# Point mutations in a minibinder against a Streptomyces acyl carrier protein

The starting design is an 82-residue helical minibinder that rests its first and third helices on the target, an acyl carrier protein from Streptomyces. All structures and binding outcomes here are computational predictions, not measurements.

Target sequence: MGATPVITVDRAVERLRRLLADTVEMEVGSVDPELPLSAFGIDSVNGTVLINDLERWSGVTLSRELLVGGLTVVELAQELMEALGPGSEAASEPSA

Starting design: SPGMSPKEEAAYLAEMAEAYQEAEAQFEEFLKENGLEDADDDEIEALFYDFLRDFLEENGLDPDKAQELARLYRRRRRLRRR

The two are predicted to dock like this:
Amino acid sequence: MGATPVITVDRAVERLRRLLADTVEMEVGSVDPELPLSAFGIDSVNGTVLINDLERWSGVTLSRELLVGGLTVVELAQELMEALGPGSEAASEPSA
Amino acid sequence: SPGMSPKEEAAYLAEMAEAYQEAEAQFEEFLKENGLEDADDDEIEALFYDFLRDFLEENGLDPDKAQELARLYRRRRRLRRR
């Protein structure tokens, strides 16, 4: 297994667009990342599948409560970036 | 949600989502009625946390989830209000 590629906000958005498109059987180009997930028919059932897939892809654990708050694809990508820890809690970046 | 099957967890999350939507709608009205729409983000989060915690308890849902949901509410509200 090679080195894990760097995950950026843009890559997270594109991964999510693909995952969402596959989940609801639509074209990736039709996924507007600024619409809430519910606009595409994502519910608690298929949303959990999407979150599981995202966890496997990114290597981090994500709260299922992310499905509760009406997030858009962009907003969910931003939450993923926070979970990846670009500066996780202060203890992990002391003095910086 | 220790011990829940995937089906039970999905049902729980669906109930949480409906409760959250109703709580959010009532909270936004509370802010408007009391002239608090421009309160700072820390105050907004604290107010929503108290409101949501009580709302979840009254609906038989886990009030311990209110902290994370209030954080998400604050962040999403800030980003969308620009």

On binder helix 1, Ala10 and Leu13 sit by target Ser44, while Met16, Ala17 and Tyr20 gather around target Val68. Helix 3 lays Leu72 against target Leu66, and its lysine and arginine side chains form salt bridges with target Glu65, Glu75, Glu79 and Glu82. Every mutation below is made in the binder.

## 1. Glu68 to Phe

Following mutation of Glu68 to Phe, the complex shows greatly improved predicted binding. On helix 3, the glutamate hydrogen-bonds to target Ser63 but lies near the like charge of target Glu65. Phenylalanine rests against both and reaches target Leu66, probably relieving repulsion while burying nonpolar surface. The mutation is carried forward.

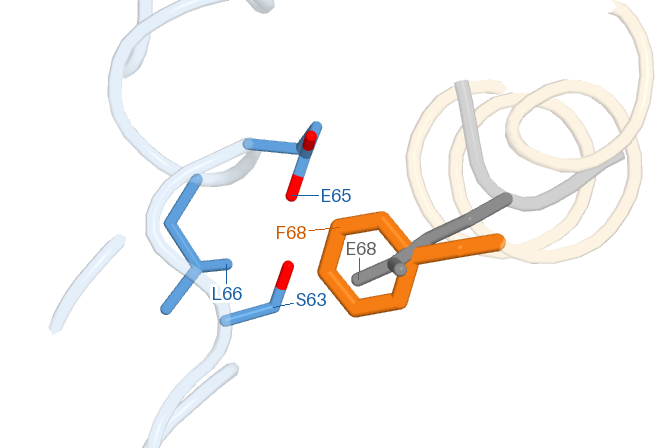
Glu68 (gray) to Phe (orange), with target Ser63, Glu65 and Leu66 (blue). Only one of the repeated predictions is pictured each time, with dashes for its possible hydrogen bonds; only those that persist from model to model count as bonds in the text.

## 2. Leu79 to Ala

Changing Leu79 to Ala renders the binder less potent in the prediction. Near the end of helix 3, leucine leans on target Gln78, whereas alanine only grazes target Glu75, apparently too short to substitute. Binder Arg80 also loses a hydrogen bond to the target Gly70 backbone. Leu79 stays.

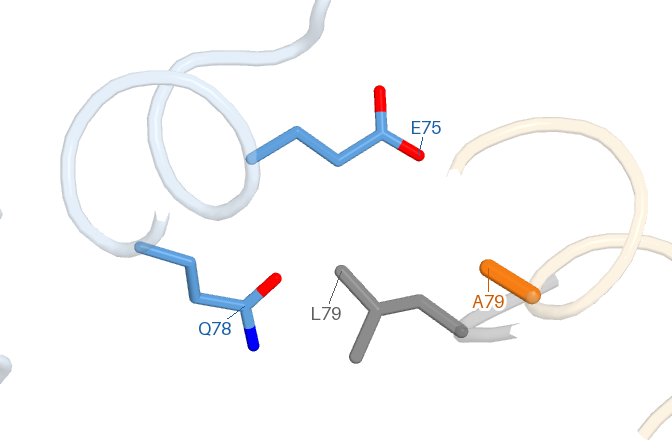
Leu79 to Ala, with target Glu75 and Gln78.

## 3. Leu72 to Ile

Relative to the running best, Leu72 to Ile makes a far poorer predicted binder. Leucine, midway along helix 3, touches target Leu66, Leu71 and Glu79; isoleucine retains only Glu79. Branching closer to the backbone probably keeps it from reaching the target leucines. The mutation is dropped.

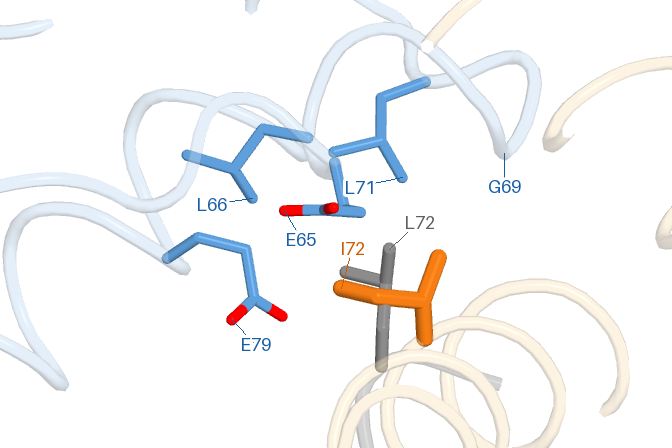
Leu72 to Ile, with target Leu66, Leu71 and Glu79.

## 4. Leu13 to Asp

Leu13 to Asp appears to be a large loss for predicted binding. Leucine on helix 1 lies against target Arg64, and with aspartate the binder cannot be placed reliably. Although aspartate could in principle pair with arginine, nonpolar contact seems to matter more here. Leu13 stays.

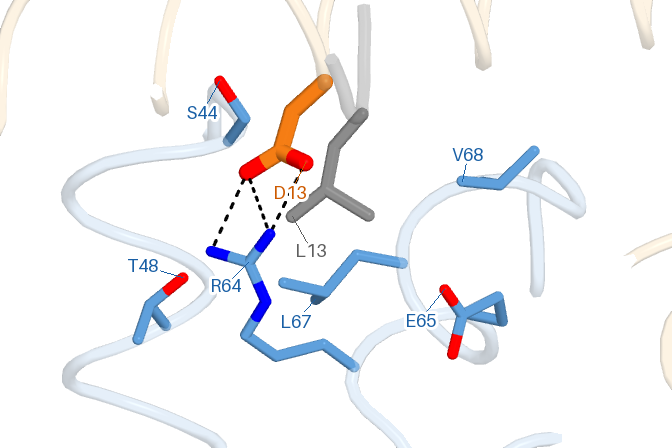
Leu13 to Asp, with target Ser44, Arg64 and Glu65.

## 5. Glu9 to Ala

With Glu9 changed to Ala, the binder is predicted to bind more weakly than the running best. The helix 1 glutamate only brushes target Thr48 and Arg64, and alanine makes no consistent contact. Such marginal contacts do not explain the loss. Glu9 is retained.

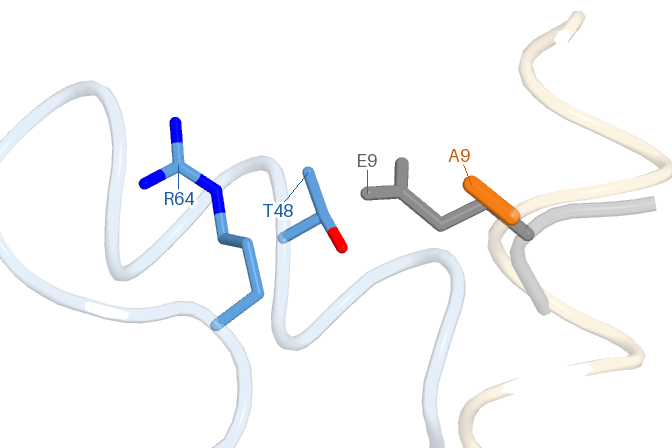
Glu9 to Ala, with target Thr48 and Arg64.

## 6. Leu79 to Gln

Should the binder carry Leu79 to Gln, its affinity is expected to fall. Glutamine replaces packing against target Gln78 with a hydrogen bond, and binder Arg75 gains a salt bridge to target Glu82. These polar contacts, competing with water, may be worth less than leucine's nonpolar bulk. Leu79 remains.

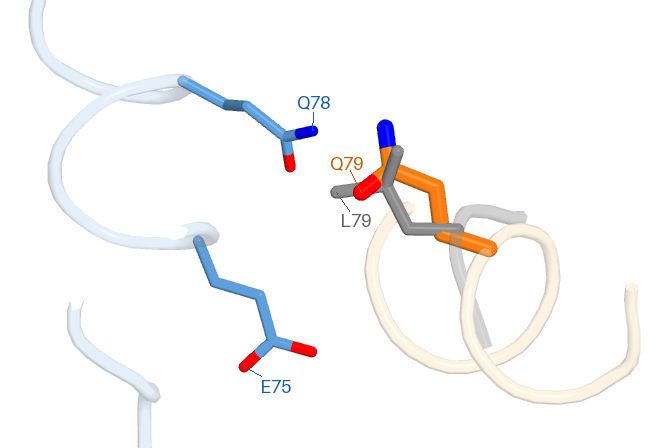
Leu79 to Gln, with target Glu75 and Gln78.

## 7. Arg80 to His

Following mutation of Arg80 to His, the complex shows severely impaired predicted binding. This helix 3 arginine hydrogen-bonds to the target Gly70 backbone and forms a salt bridge with target Glu75. Histidine, shorter and mostly neutral, only hydrogen-bonds to Glu75. Binder Arg76 takes over the lost interactions, but apparently cannot compensate. Arg80 is kept.

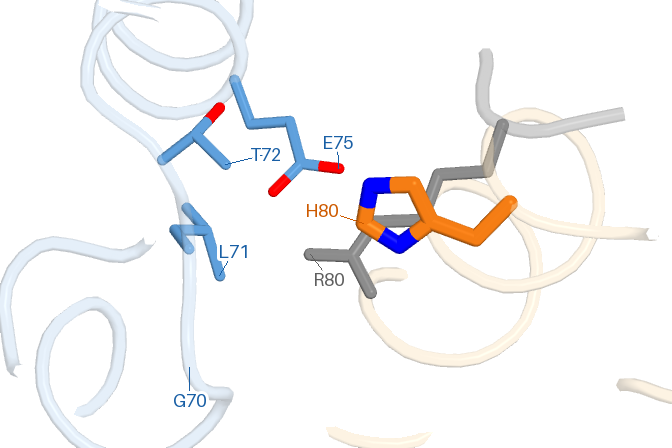
Arg80 to His, with target Gly70 and Glu75.

## 8. Ala10 to Ile

Changing Ala10 to Ile leaves the binder about equally potent in the prediction. Either residue touches target Ser44 and Val45 from helix 1 and makes a backbone hydrogen bond to Ser44. The extra bulk seems tolerated but finds no new partner. Ala10 stays.

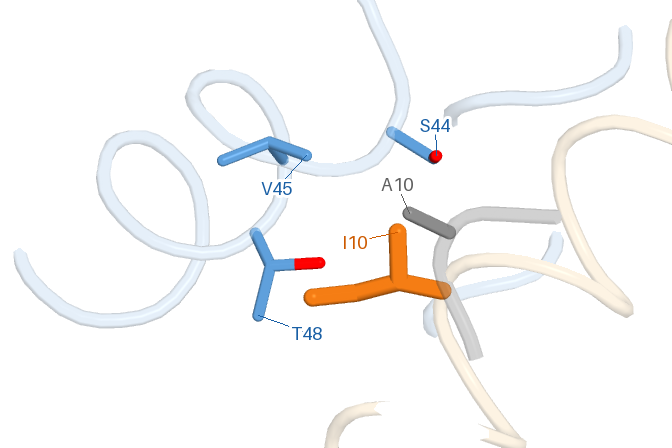
Ala10 to Ile, with target Ser44 and Val45.

## 9. Phe68 to Leu

Relative to the running best, Phe68 to Leu makes a much poorer predicted binder. The ring spans target Ser63, Glu65 and Leu66, whereas the leucine variant has no dependable modelled position. Nonpolar character alone seems insufficient, suggesting that the broad, flat ring matters. Phe68 is retained.

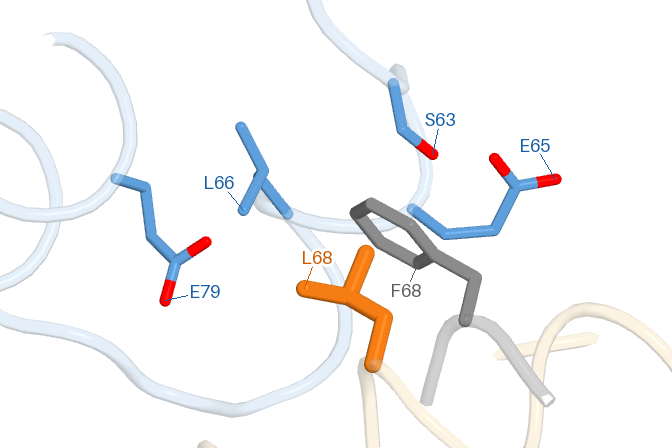
Phe68 to Leu, with target Ser63, Glu65 and Leu66.

## 10. Lys65 to Ser

Lys65 to Ser appears to be a gain for predicted binding. On helix 3, lysine's packing and salt bridge with target Glu65 give way to a serine hydrogen bond, and binder Leu13 now touches Glu65 too. The smaller side chain may let the helices settle around this glutamate. The mutation is carried forward alongside Phe68.

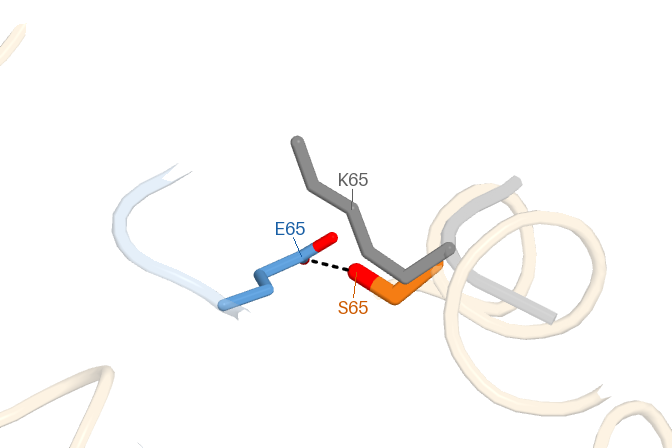
Lys65 to Ser, with target Glu65.

## 11. Arg76 to Gln

With Arg76 changed to Gln, the binder is predicted to bind less tightly than the running best. Both helix 3 residues touch target Leu71 and hydrogen-bond to the target Gly69 backbone. Glutamine hydrogen-bonds to target Glu75 where arginine rested against it, but binder Leu72 loses target Leu66. Removing positive charge from this acidic neighborhood may also contribute. The mutation is dropped.

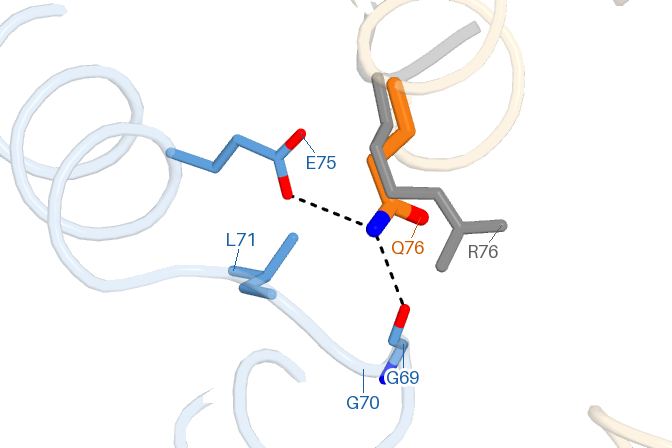
Arg76 to Gln, with target Gly69, Leu71 and Glu75.

## 12. Leu13 to Tyr

Should the binder carry Leu13 to Tyr, its affinity is expected to drop. Tyrosine preserves the contacts with target Arg64 and Glu65, but binder Ala10 loses its packing and backbone hydrogen bond with target Ser44. The larger ring may push helix 1 away. Leu13 stays.

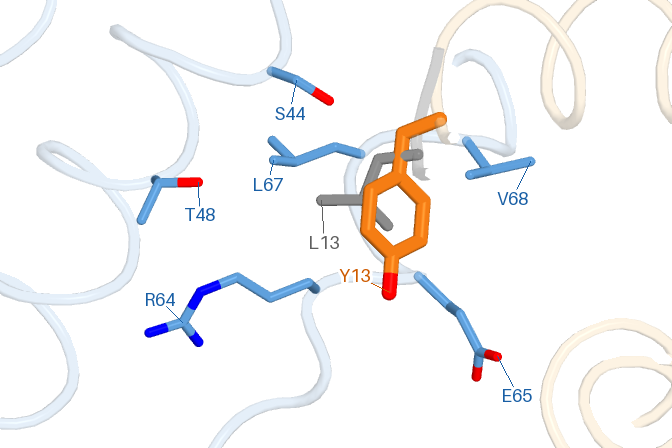
Leu13 to Tyr, with target Ser44, Arg64 and Glu65.

## 13. Leu13 to Gln

Following mutation of Leu13 to Gln, the complex shows greatly impaired predicted binding. Leucine nestles against target Arg64 and Glu65, while the glutamine variant yields no trustworthy arrangement. Since neutral glutamine fares like aspartate, polarity rather than charge alone is the likely problem. Leu13 is again retained.

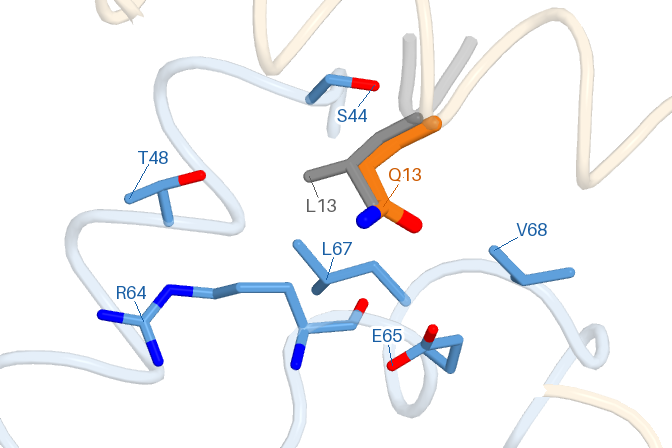
Leu13 to Gln, with target Arg64, Glu65 and Val68.

## 14. Leu72 to Ala

Changing Leu72 to Ala renders the binder far less potent in the prediction. Without leucine against target Leu66, Leu71 and Glu79, the binding position becomes uncertain. Together with the isoleucine result, this suggests that the site needs both leucine's bulk and its shape. Leu72 stays.

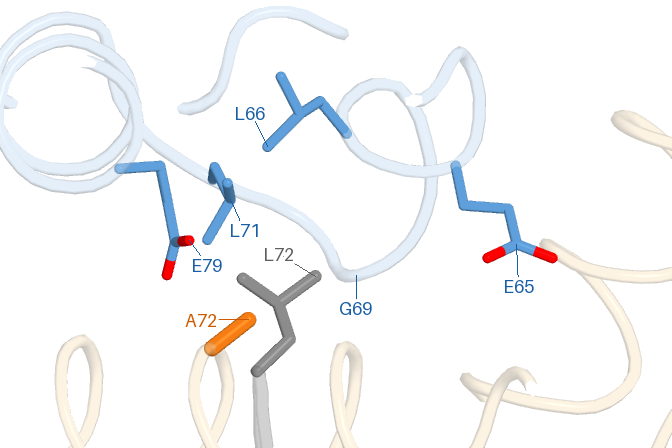
Leu72 to Ala, with target Leu66, Leu71 and Glu79.

## 15. Arg76 to Lys

Relative to the running best, Arg76 to Lys makes a better predicted binder. Lysine keeps the hydrogen bond to the target Gly69 backbone and the packing with target Leu71 and Glu75, while binder Ala17 loses target Val68. Unlike glutamine, it preserves the positive charge, but the contacts do not explain its advantage over arginine. The mutation is carried forward.

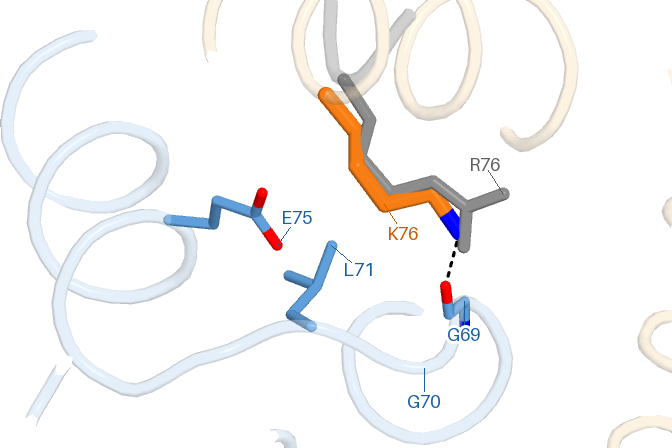
Arg76 to Lys, with target Gly69, Leu71 and Glu75.

## 16. Glu9 to Gln

Glu9 to Gln appears roughly neutral for predicted binding. Glutamate only skims target Arg64, and glutamine has no lasting contact. The charge thus seems dispensable, although the earlier alanine result hints that a longer polar side chain helps. Glu9 is kept.

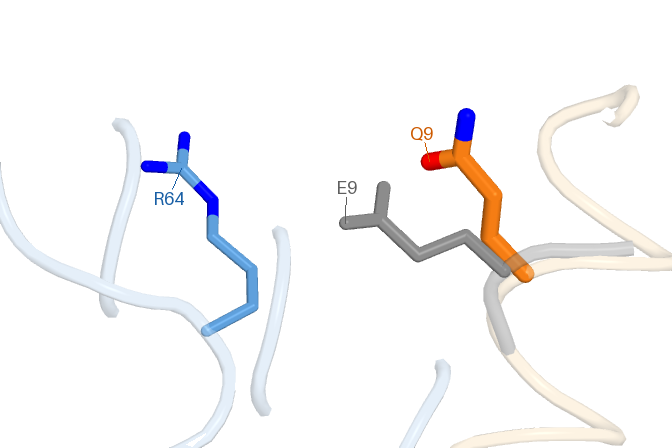
Glu9 to Gln, with target Arg64.

## 17. Phe68 to Ala

With Phe68 changed to Ala, the binder is predicted to bind far more weakly than the running best. Alanine sustains none of the contacts with target Ser63, Glu65 and Leu66, and binder Arg75 no longer rests against target Glu82. The ring's own packing, beyond removal of the original negative charge, therefore seems important. Phe68 remains.

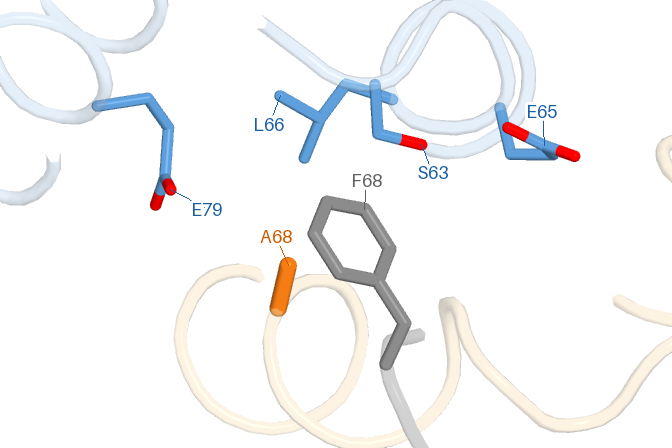
Phe68 to Ala, with target Ser63, Glu65 and Leu66.

## The final design and what the target favors

The best design combines Glu68 to Phe, Lys65 to Ser and Arg76 to Lys. It is predicted to bind far better than the starting design, with a confidently modelled interface.

Final design: SPGMSPKEEAAYLAEMAEAYQEAEAQFEEFLKENGLEDADDDEIEALFYDFLRDFLEENGLDPDSAQFLARLYRRKRRLRRR

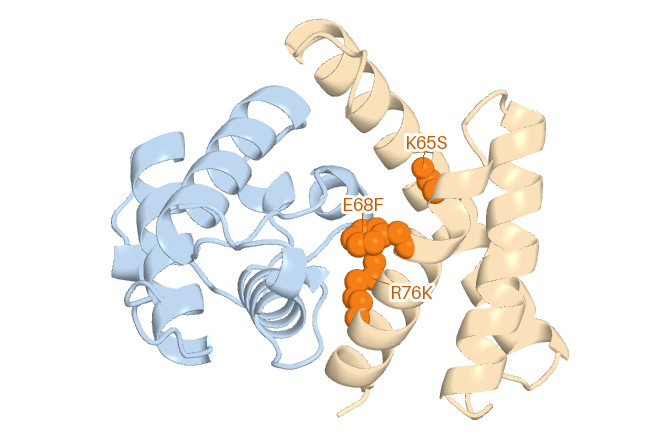
The final complex, with the target pale blue, the binder pale orange and side chains that differ from the start as orange spheres.

The predictions favor closely fitted nonpolar side chains at the heart of the interface: binder Phe68 over target Ser63, Glu65 and Leu66, Leu72 against target Leu66 and Leu71, and Leu13 against target Arg64 and Glu65. Binder Met16, Tyr20 and Leu69 cover target Val68 but are untested.

Around this core, they favor serine over lysine at binder position 65, leucine at 79 against target Gln78, and positive Lys76 and Arg80 near target Glu75, bonding to the target Gly69 and Gly70 backbone. Position 10 accepts alanine or isoleucine, and position 9 glutamate or glutamine, though not alanine.

They disfavor acidic or smaller side chains at binder position 68, isoleucine or alanine at 72, polar or oversized residues at 13, alanine or glutamine at 79, and loss of positive charge at 76 or 80.